# A minibinder for a bacterial MaoC-like domain-containing protein

The target was a bacterial MaoC-like domain-containing protein.

Target sequence: MILGQEFTVDFQISEKIYSGFINIFDDRNALHISDEYARSKGFESRVMHGNILCGFLSRFVGELLPVENTVIHSIAINFRNPCYLEEVVTLKARVEEVHESVSVYVFKFSFIIGSRTAATGNLQIGLLK

Starting binder: NLLEGKNIQRIKTVVFEGKTYYLIYNVEDGDEFYTVMPAGQKKALDARLPASEVSKPIDEMSEEEMEEVVKILLERYKELNN

Backbone model:
């Protein structure tokens, strides 16, 4: 990977992913499970758990990068706008720092849905060995 | 040229014949081409398809159209390894 390299990846907030997070981690806050509750608080419908975006970052690093032996060092993420069930969120990630002597790469990323930004942040990864 | 000096990868997930592939639109210093990476391999297959041979941008393709591009890339890979 080289400085300024850009990656763009779509992730669908499918029922499988949405309900899977609830069933595994038991975060059943009414904001995430009740359309009626979420609407009463000014949202369009049930609001996706923001931490699911970190699951998409994990898939990006572990599965989609053309580099073996990747490990996440850190994720710094700021949640800007809600995501909703069945939406497609697009990850845009750019290699902002390359530290070859220590096998470290820093990405600046955004998660985008249409014209709105769901989240932004920085992702640091390393290569094992 | 707006793509000169750029290194870009646009990645779509495609299921073809029961297997998961990542169809990748690449820009490498003005060159535009498709590659395919079977899920779990972490490396695209050596075959390439120039973007000029594809009638639509990747973001305008249907699932069936993306499957056809994957099929072409797999066929080219087989030819290169004979």
């Amino acid at each position: 990977m080289i400085l300024g390299q850009e990656f763009t990846v779509d992730f669908q907030i499918s029922e499988k992913i949405y309900s899977g997070f609830i069933n595994i981690f038991d975060d059943r806050n009414a904001l995430h499970i009740s359309d009626e509750y979420a609407r009463s608080k000014g949202f369009e419908s049930r609001v996706m758990h923001g931490n699911i975006l970190c699951g998409f970052l994990s898939r990006f690093v572990g599965e989609l990068l053309p580099v073996e032996n990747t490990v996440i060092h850190s994720i710094a993420i700021n949640f800007r706008n809600p995501c909703y069930l069945e939406e497609v969120v697009t990850l845009k990630a750019r290699v902002e720092e390359v530290h070859e002597s220590v096998s470290v790469y820093v990405f600046k990323f955004s998660f985008i849905i249409g014209s709105r930004t769901a989240a932004t942040g920085n992702l640091q990864i390393g290569l094992l060995k | 040229n707006l793509l000169e000096g750029k290194n870009i990868q646009r990645i779509k997930t495609v299921v073809f014949e029961g297997k998961t592939y990542y169809l990748i639109y690449n820009v490498e210093d003005g060159d535009e081409f498709y590659t395919v990476m079977p899920a779990g391999q972490k490396k695209a297959l050596d075959a390439r398809l120039p973007a000029s041979e594809v009638s639509k941008p990747i973001d305008e393709m249907s699932e069936e159209e993306m499957e056809e591009v994957v099929k072409i890339l797999l066929e080219r890979y087989k030819e290169l390894n004979n």

All structures and binding effects described here were computed, not measured.

## The first strand and its surroundings

The first candidate combined Gln9→Pro and Lys12→Phe in the binder's first strand with Gln41→Ser in a loop, and predicted binding was greatly reduced. No reliable bound structure emerged. Gln9 had made backbone hydrogen bonds with the target's Glu6 and Thr8, pairing strand with strand, and Lys12 had formed a salt bridge with the target's Asp10. Proline lacks an amide hydrogen and phenylalanine a charge, so either could have contributed.

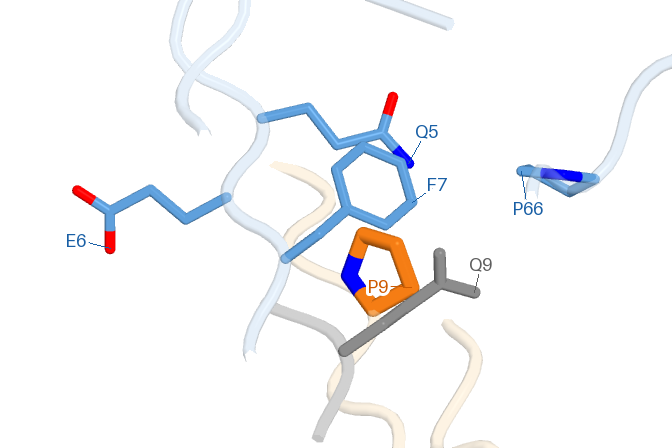
Gln9→Pro beside the target's Gln5, Glu6, Phe7 and Pro66, with the old side chain gray, the new one orange and target residues blue. In every panel, a dashed line is a polar contact in that particular model; the text counts only contacts that most of the models share.

Met37→Leu, alone in the third strand, was predicted to be very harmful. Methionine had rested against the target's Leu64, while the leucine version could not be placed with confidence. A shorter, branched side chain may have suited the spot less well, though the contacts did not settle this.

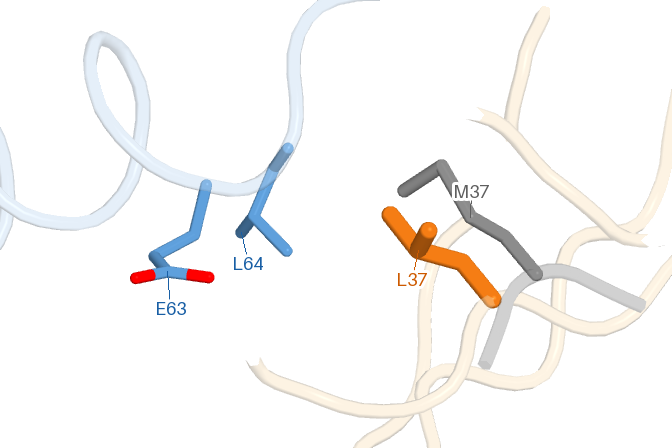
Met37→Leu near the target's Glu63 and Leu64.

Asn7→Ser and Thr13→Val in the first strand, with Gln41→Glu, came out behind in the prediction. The binding mode became uncertain. Asn7 had lain against the target's Ile2 and Gln5, and Thr13 had hydrogen-bonded to its Arg59. Serine offers less surface and valine has no hydroxyl, both plausible costs.

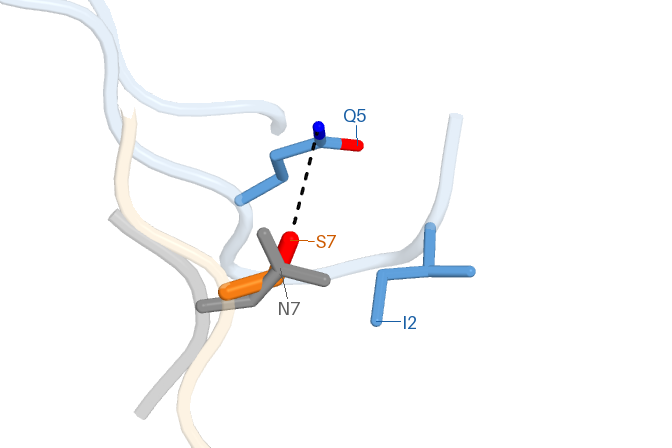
Asn7→Ser with the target's Ile2 and Gln5.

Next came Ile11→Met, Thr13→Ser and the loop swap Lys42→Tyr, whose predicted effect was strongly negative. There was no dependable complex to inspect. Ile11 had touched the target's Val9, and Lys42 had hydrogen-bonded to the backbone of its Val61, Gly62, Leu65 and Val67, where a helix runs into a loop. An ammonium group suits such a cluster of carbonyl oxygens, and tyrosine probably could not imitate it.

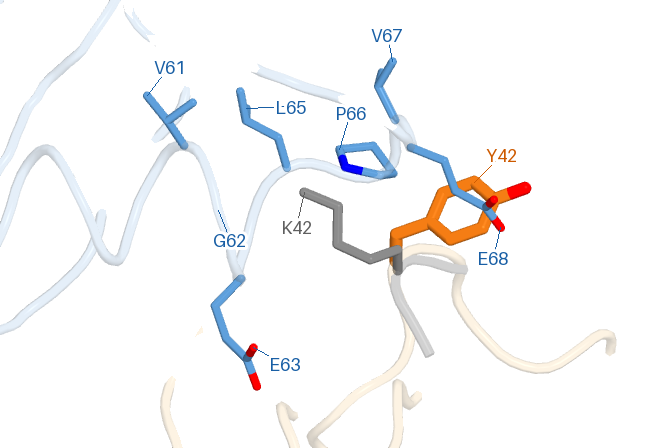
Lys42→Tyr, laid onto the earlier design's pose, with target residues Val61 to Glu63 and Leu65 to Glu68.

Asn7→Lys, Ile8→Tyr and Arg10→Ile, together with Ala39→Ser in the loop, were predicted to diminish binding sharply. The model again found no convincing placement. Arg10 had bonded to the backbone of the target's Thr8 and paired with its Asp10, neither possible for an isoleucine side chain, but the four swaps could not be separated. The starting binder remained the best design so far.

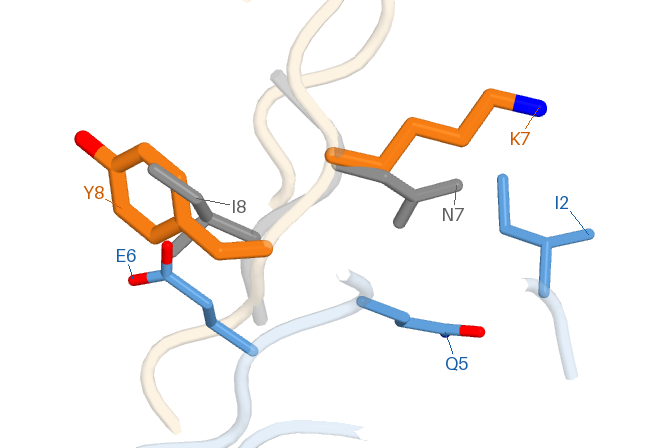
Asn7→Lys and Ile8→Tyr, overlaid on the earlier pose, beside the target's Ile2, Gln5 and Glu6.

## The end of the target's helix

With Met37→Arg, Gly40→His and Glu53→Asp, predicted binding was improved. Where methionine had only touched the target's Leu64, Arg37 hydrogen-bonded to the backbone of its Glu63 and Leu64. His40, in the loop, kept glycine's backbone bond to that Glu63 and added a second bond and some packing, while position 53 stayed off the interface. Nearby, the binder's Tyr22 gained a bond to the target's Arg59, and Lys42 exchanged one backbone partner for another.

A helix end exposes carbonyl oxygens, so the added donors likely helped, although neither was tested alone. All three swaps were carried forward.

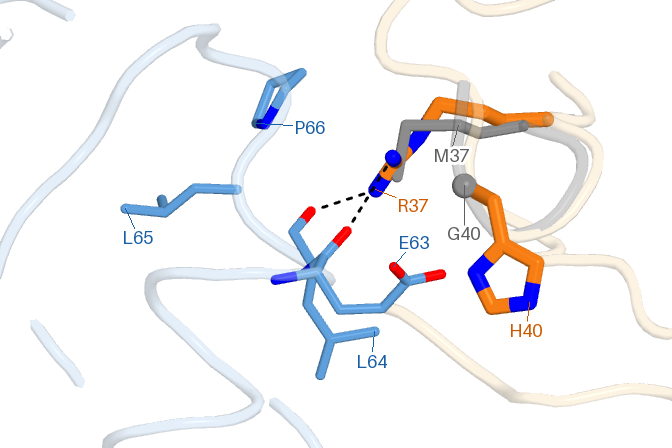
Met37→Arg and Gly40→His against the target's Glu63, Leu64, Leu65 and Pro66.

The single swap Lys42→Asp fell far behind the best design so far in the prediction. Lysine's bonds to the backbone of the target's Gly62, Glu63 and Leu65 disappeared, as did its contact with Val67. Aspartate could not donate to those carbonyls, and it put a negative charge beside the target's Glu68. Lost bonds and repulsion probably both mattered.

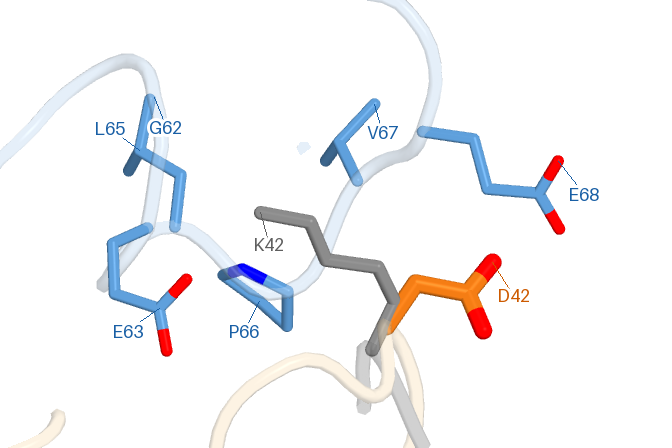
Lys42→Asp among the target's Gly62, Glu63, Leu65, Pro66, Val67 and Glu68.

## The strand pairing and the neighboring loop

Gln9→Met, by itself, was predicted to boost binding. Methionine preserved the backbone pairing with the target's Glu6 and Thr8 and the packing on its Phe7, and also reached its Pro66. Covering these two nonpolar rings with a flexible, greasy side chain apparently outweighed the loss of a bond from Asn7 to the target's Gln5. Met9 joined the best design so far.

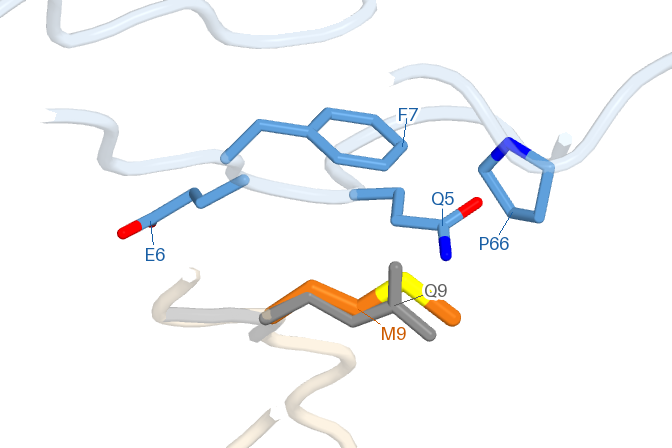
Gln9→Met beside the target's Gln5, Glu6, Phe7 and Pro66.

The candidate with Arg10→Thr, Arg37→Asn, His40→Asn and Lys42→Thr had much reduced predicted binding. Thr10 lost the salt bridge to the target's Asp10, Asn37 found no lasting partner, and Asn40 only grazed the target's Glu63. Thr42 bonded to the target's Glu68 instead of its Gly62 backbone. The replacements were all polar, but seemingly lacked the reach or charge these sites favored.

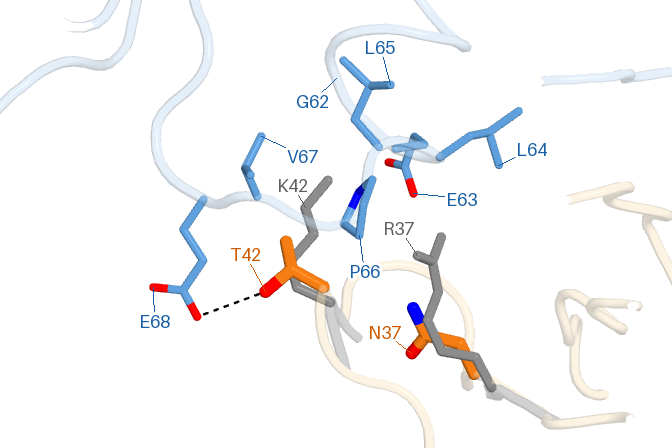
Lys42→Thr and Arg37→Asn along the target's Gly62 to Glu68.

Lys6→Arg, just before the first strand, came with Ile8→Tyr, Thr13→Asp and Asp31→Lys, and the set was predicted to be helpful. Arg6 formed a salt bridge with the target's Glu6, where lysine had held no steady contact. Tyr8 lay across the target's Glu6 and Thr8 and hydrogen-bonded to the latter, far more than isoleucine had managed. Asp13 turned a glancing contact with the target's Arg59 into a salt bridge, and position 31 remained uninvolved.

Matching charges at both ends of the strand plausibly helped, though the credit could not be divided. Tyr8 had also appeared in an earlier losing candidate, a reminder that a group's result says little about each member. All four swaps were kept.

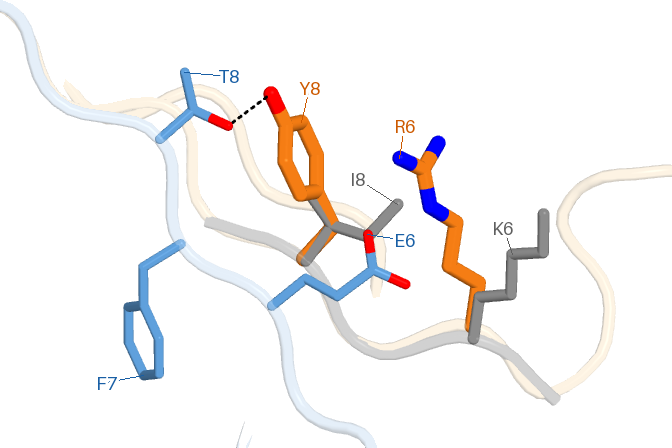
Ile8→Tyr and Lys6→Arg with the target's Glu6, Phe7 and Thr8.

For Arg10→Gln, Ile11→Leu, Ala39→Arg and Lys42→Ile, the predicted effect was heavily negative. Arg39 gained a salt bridge with the target's Glu63, but Gln10 gave up the one with its Asp10, and Leu11 no longer touched its Val9. Ile42 kept the packing but lost lysine's hydrogen bonds, and Met9 slipped off the target's Pro66. One new charge pair evidently could not repay so much.

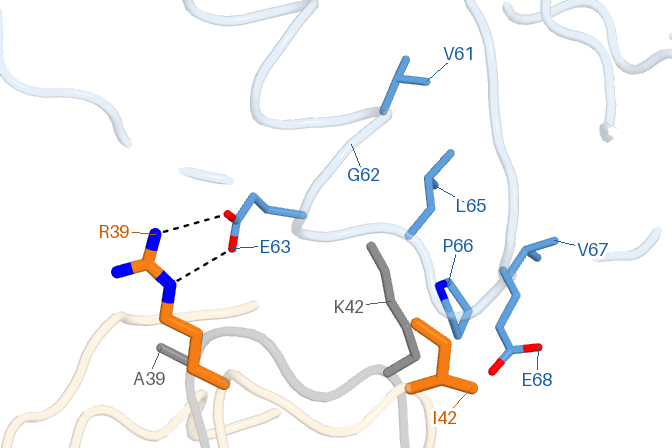
Lys42→Ile and Ala39→Arg near the target's Val61 to Glu63 and Leu65 to Glu68.

Arg6→Leu, Met9→Ser, Lys12→Arg and Arg37→Lys together came out well behind in the prediction. The salt bridges to the target's Glu6 and Asp10 vanished, although Arg12 was still positive, and Ser9 fell short of its Pro66. Lys37 paired with the target's Glu63 but missed its Leu64 backbone, and the unchanged Lys42 lost its backbone bonds. Lysine and arginine did not appear interchangeable here.

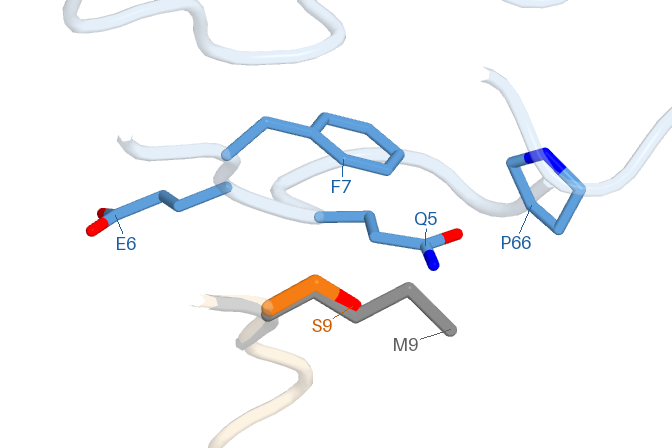
Met9→Ser beside the target's Gln5, Glu6, Phe7 and Pro66.

Arg6→Lys, Met9→Gln and Asp13→Tyr, plus Tyr22→Ile in the second strand, were predicted to diminish binding greatly. The two reversions surrendered contacts with the target's Glu6 and Pro66, and Tyr13 traded the salt bridge to its Arg59 for packing on its Leu64. Ile22 lost tyrosine's bond to the target's Glu63, and His40 lost its bonds there too, suggesting that the grip on the helix had loosened.

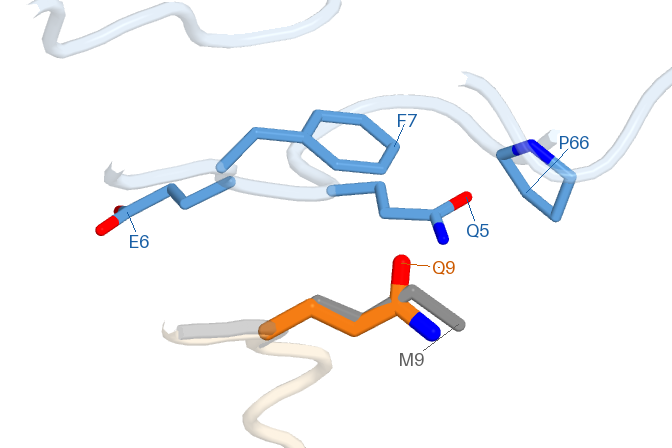
Met9→Gln with the target's Gln5, Glu6, Phe7 and Pro66.

## Position 42 and the first strand

Asn7→Phe, Ile11→Met, Ala39→Leu and Lys42→Phe were predicted to be very harmful in combination. Phe7 and Leu39 added no new partners, and Met11 shifted from the target's Val9 to its Leu64. Phe42 still lay against the target's Val67 and Glu68 but could not bond to its Gly62 and Leu65 backbone. Extra nonpolar bulk seemed a poor substitute for those bonds.

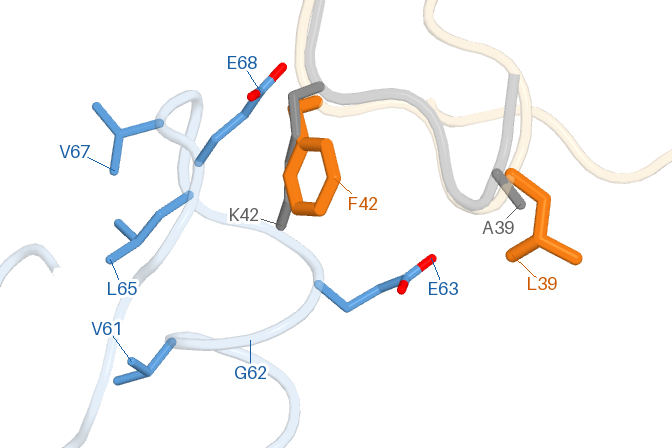
Lys42→Phe and Ala39→Leu near the target's Val61 to Glu63, Leu65, Val67 and Glu68.

Predicted binding also dropped steeply with Asn7→Pro, Tyr8→Leu, Asp13→Leu and Lys42→Arg. No trustworthy bound structure was obtained. Proline could have disrupted backbone pairing with the target's Glu6, and the leucines lacked the polar groups that had engaged its Thr8 and Arg59. Whether arginine alone could serve at position 42 remained open.

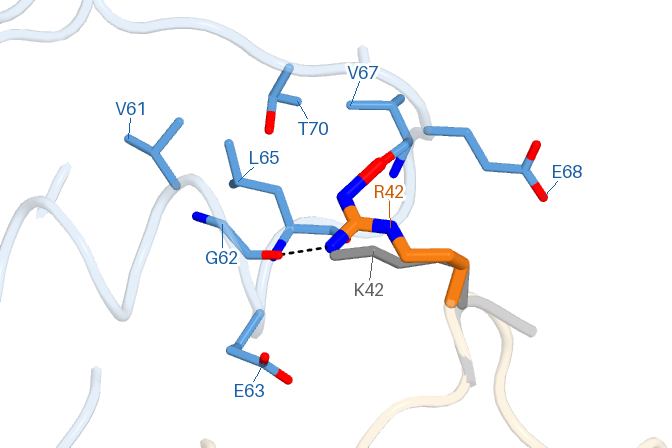
Lys42→Arg among the target's Val61 to Glu63, Leu65, Val67, Glu68 and Thr70.

Ile11→Ala, Tyr22→Ile and Lys42→Phe left their candidate far behind in the prediction. Its position on the target was unresolved. The replaced side chains had held the target's Val9, its Glu63 and Leu64, and the backbone at its helix end, so three anchors were probably weakened at once.

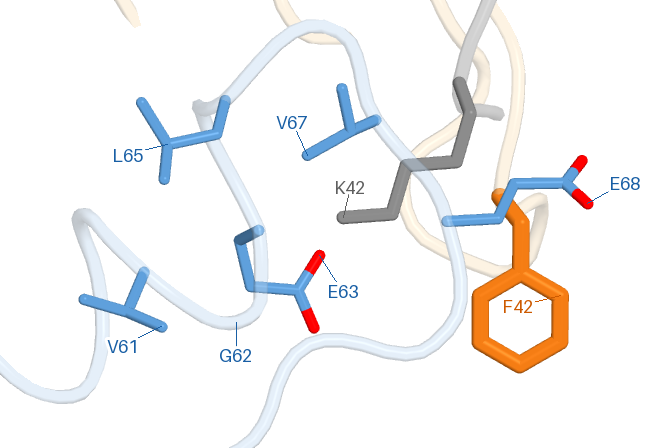
Lys42→Phe with the target's Val61 to Glu63, Leu65, Val67 and Glu68.

## What this target wants from a binder

The overall best design carried Lys6→Arg, Ile8→Tyr, Gln9→Met, Thr13→Asp, Asp31→Lys, Met37→Arg, Gly40→His and Glu53→Asp. It came out far ahead of the start in the prediction, with a confidently modelled interface.

Final binder: NLLEGRNYMRIKDVVFEGKTYYLIYNVEDGKEFYTVRPAHQKKALDARLPASDVSKPIDEMSEEEMEEVVKILLERYKELNN

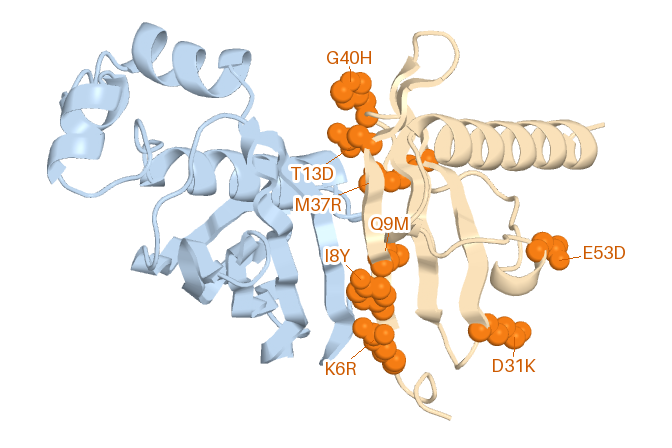
The whole final complex, with the target pale blue, the binder pale orange and the side chains that differ from the start as orange spheres.

The predictions favored a binder strand paired with the target's Glu6 to Thr8 through the backbone of Asn7, Met9 and Ile11. Along it they favored matched charges: Arg6 for the target's Glu6, Arg10 and Lys12 for its Asp10, and Asp13 for its Arg59. Tyr8 supplied a ring and a hydroxyl for the target's Thr8, and Ile11 covered its Val9. The clearest single gain was methionine at position 9, long and nonpolar enough to span the target's Phe7 and Pro66.

At the target's helix end, the predictions favored hydrogen-bond donors with reach: Tyr22 and His40 for Glu63, and Arg37 and Lys42 for the exposed backbone. Every candidate that replaced Lys42 fared much worse, although only aspartate was tested alone. The swaps most clearly disfavored were that aspartate and leucine at position 37. On the weaker evidence of combined swaps, the predictions also argued against proline in the pairing strand, shortening the basic side chains, and trading polar anchors for nonpolar bulk.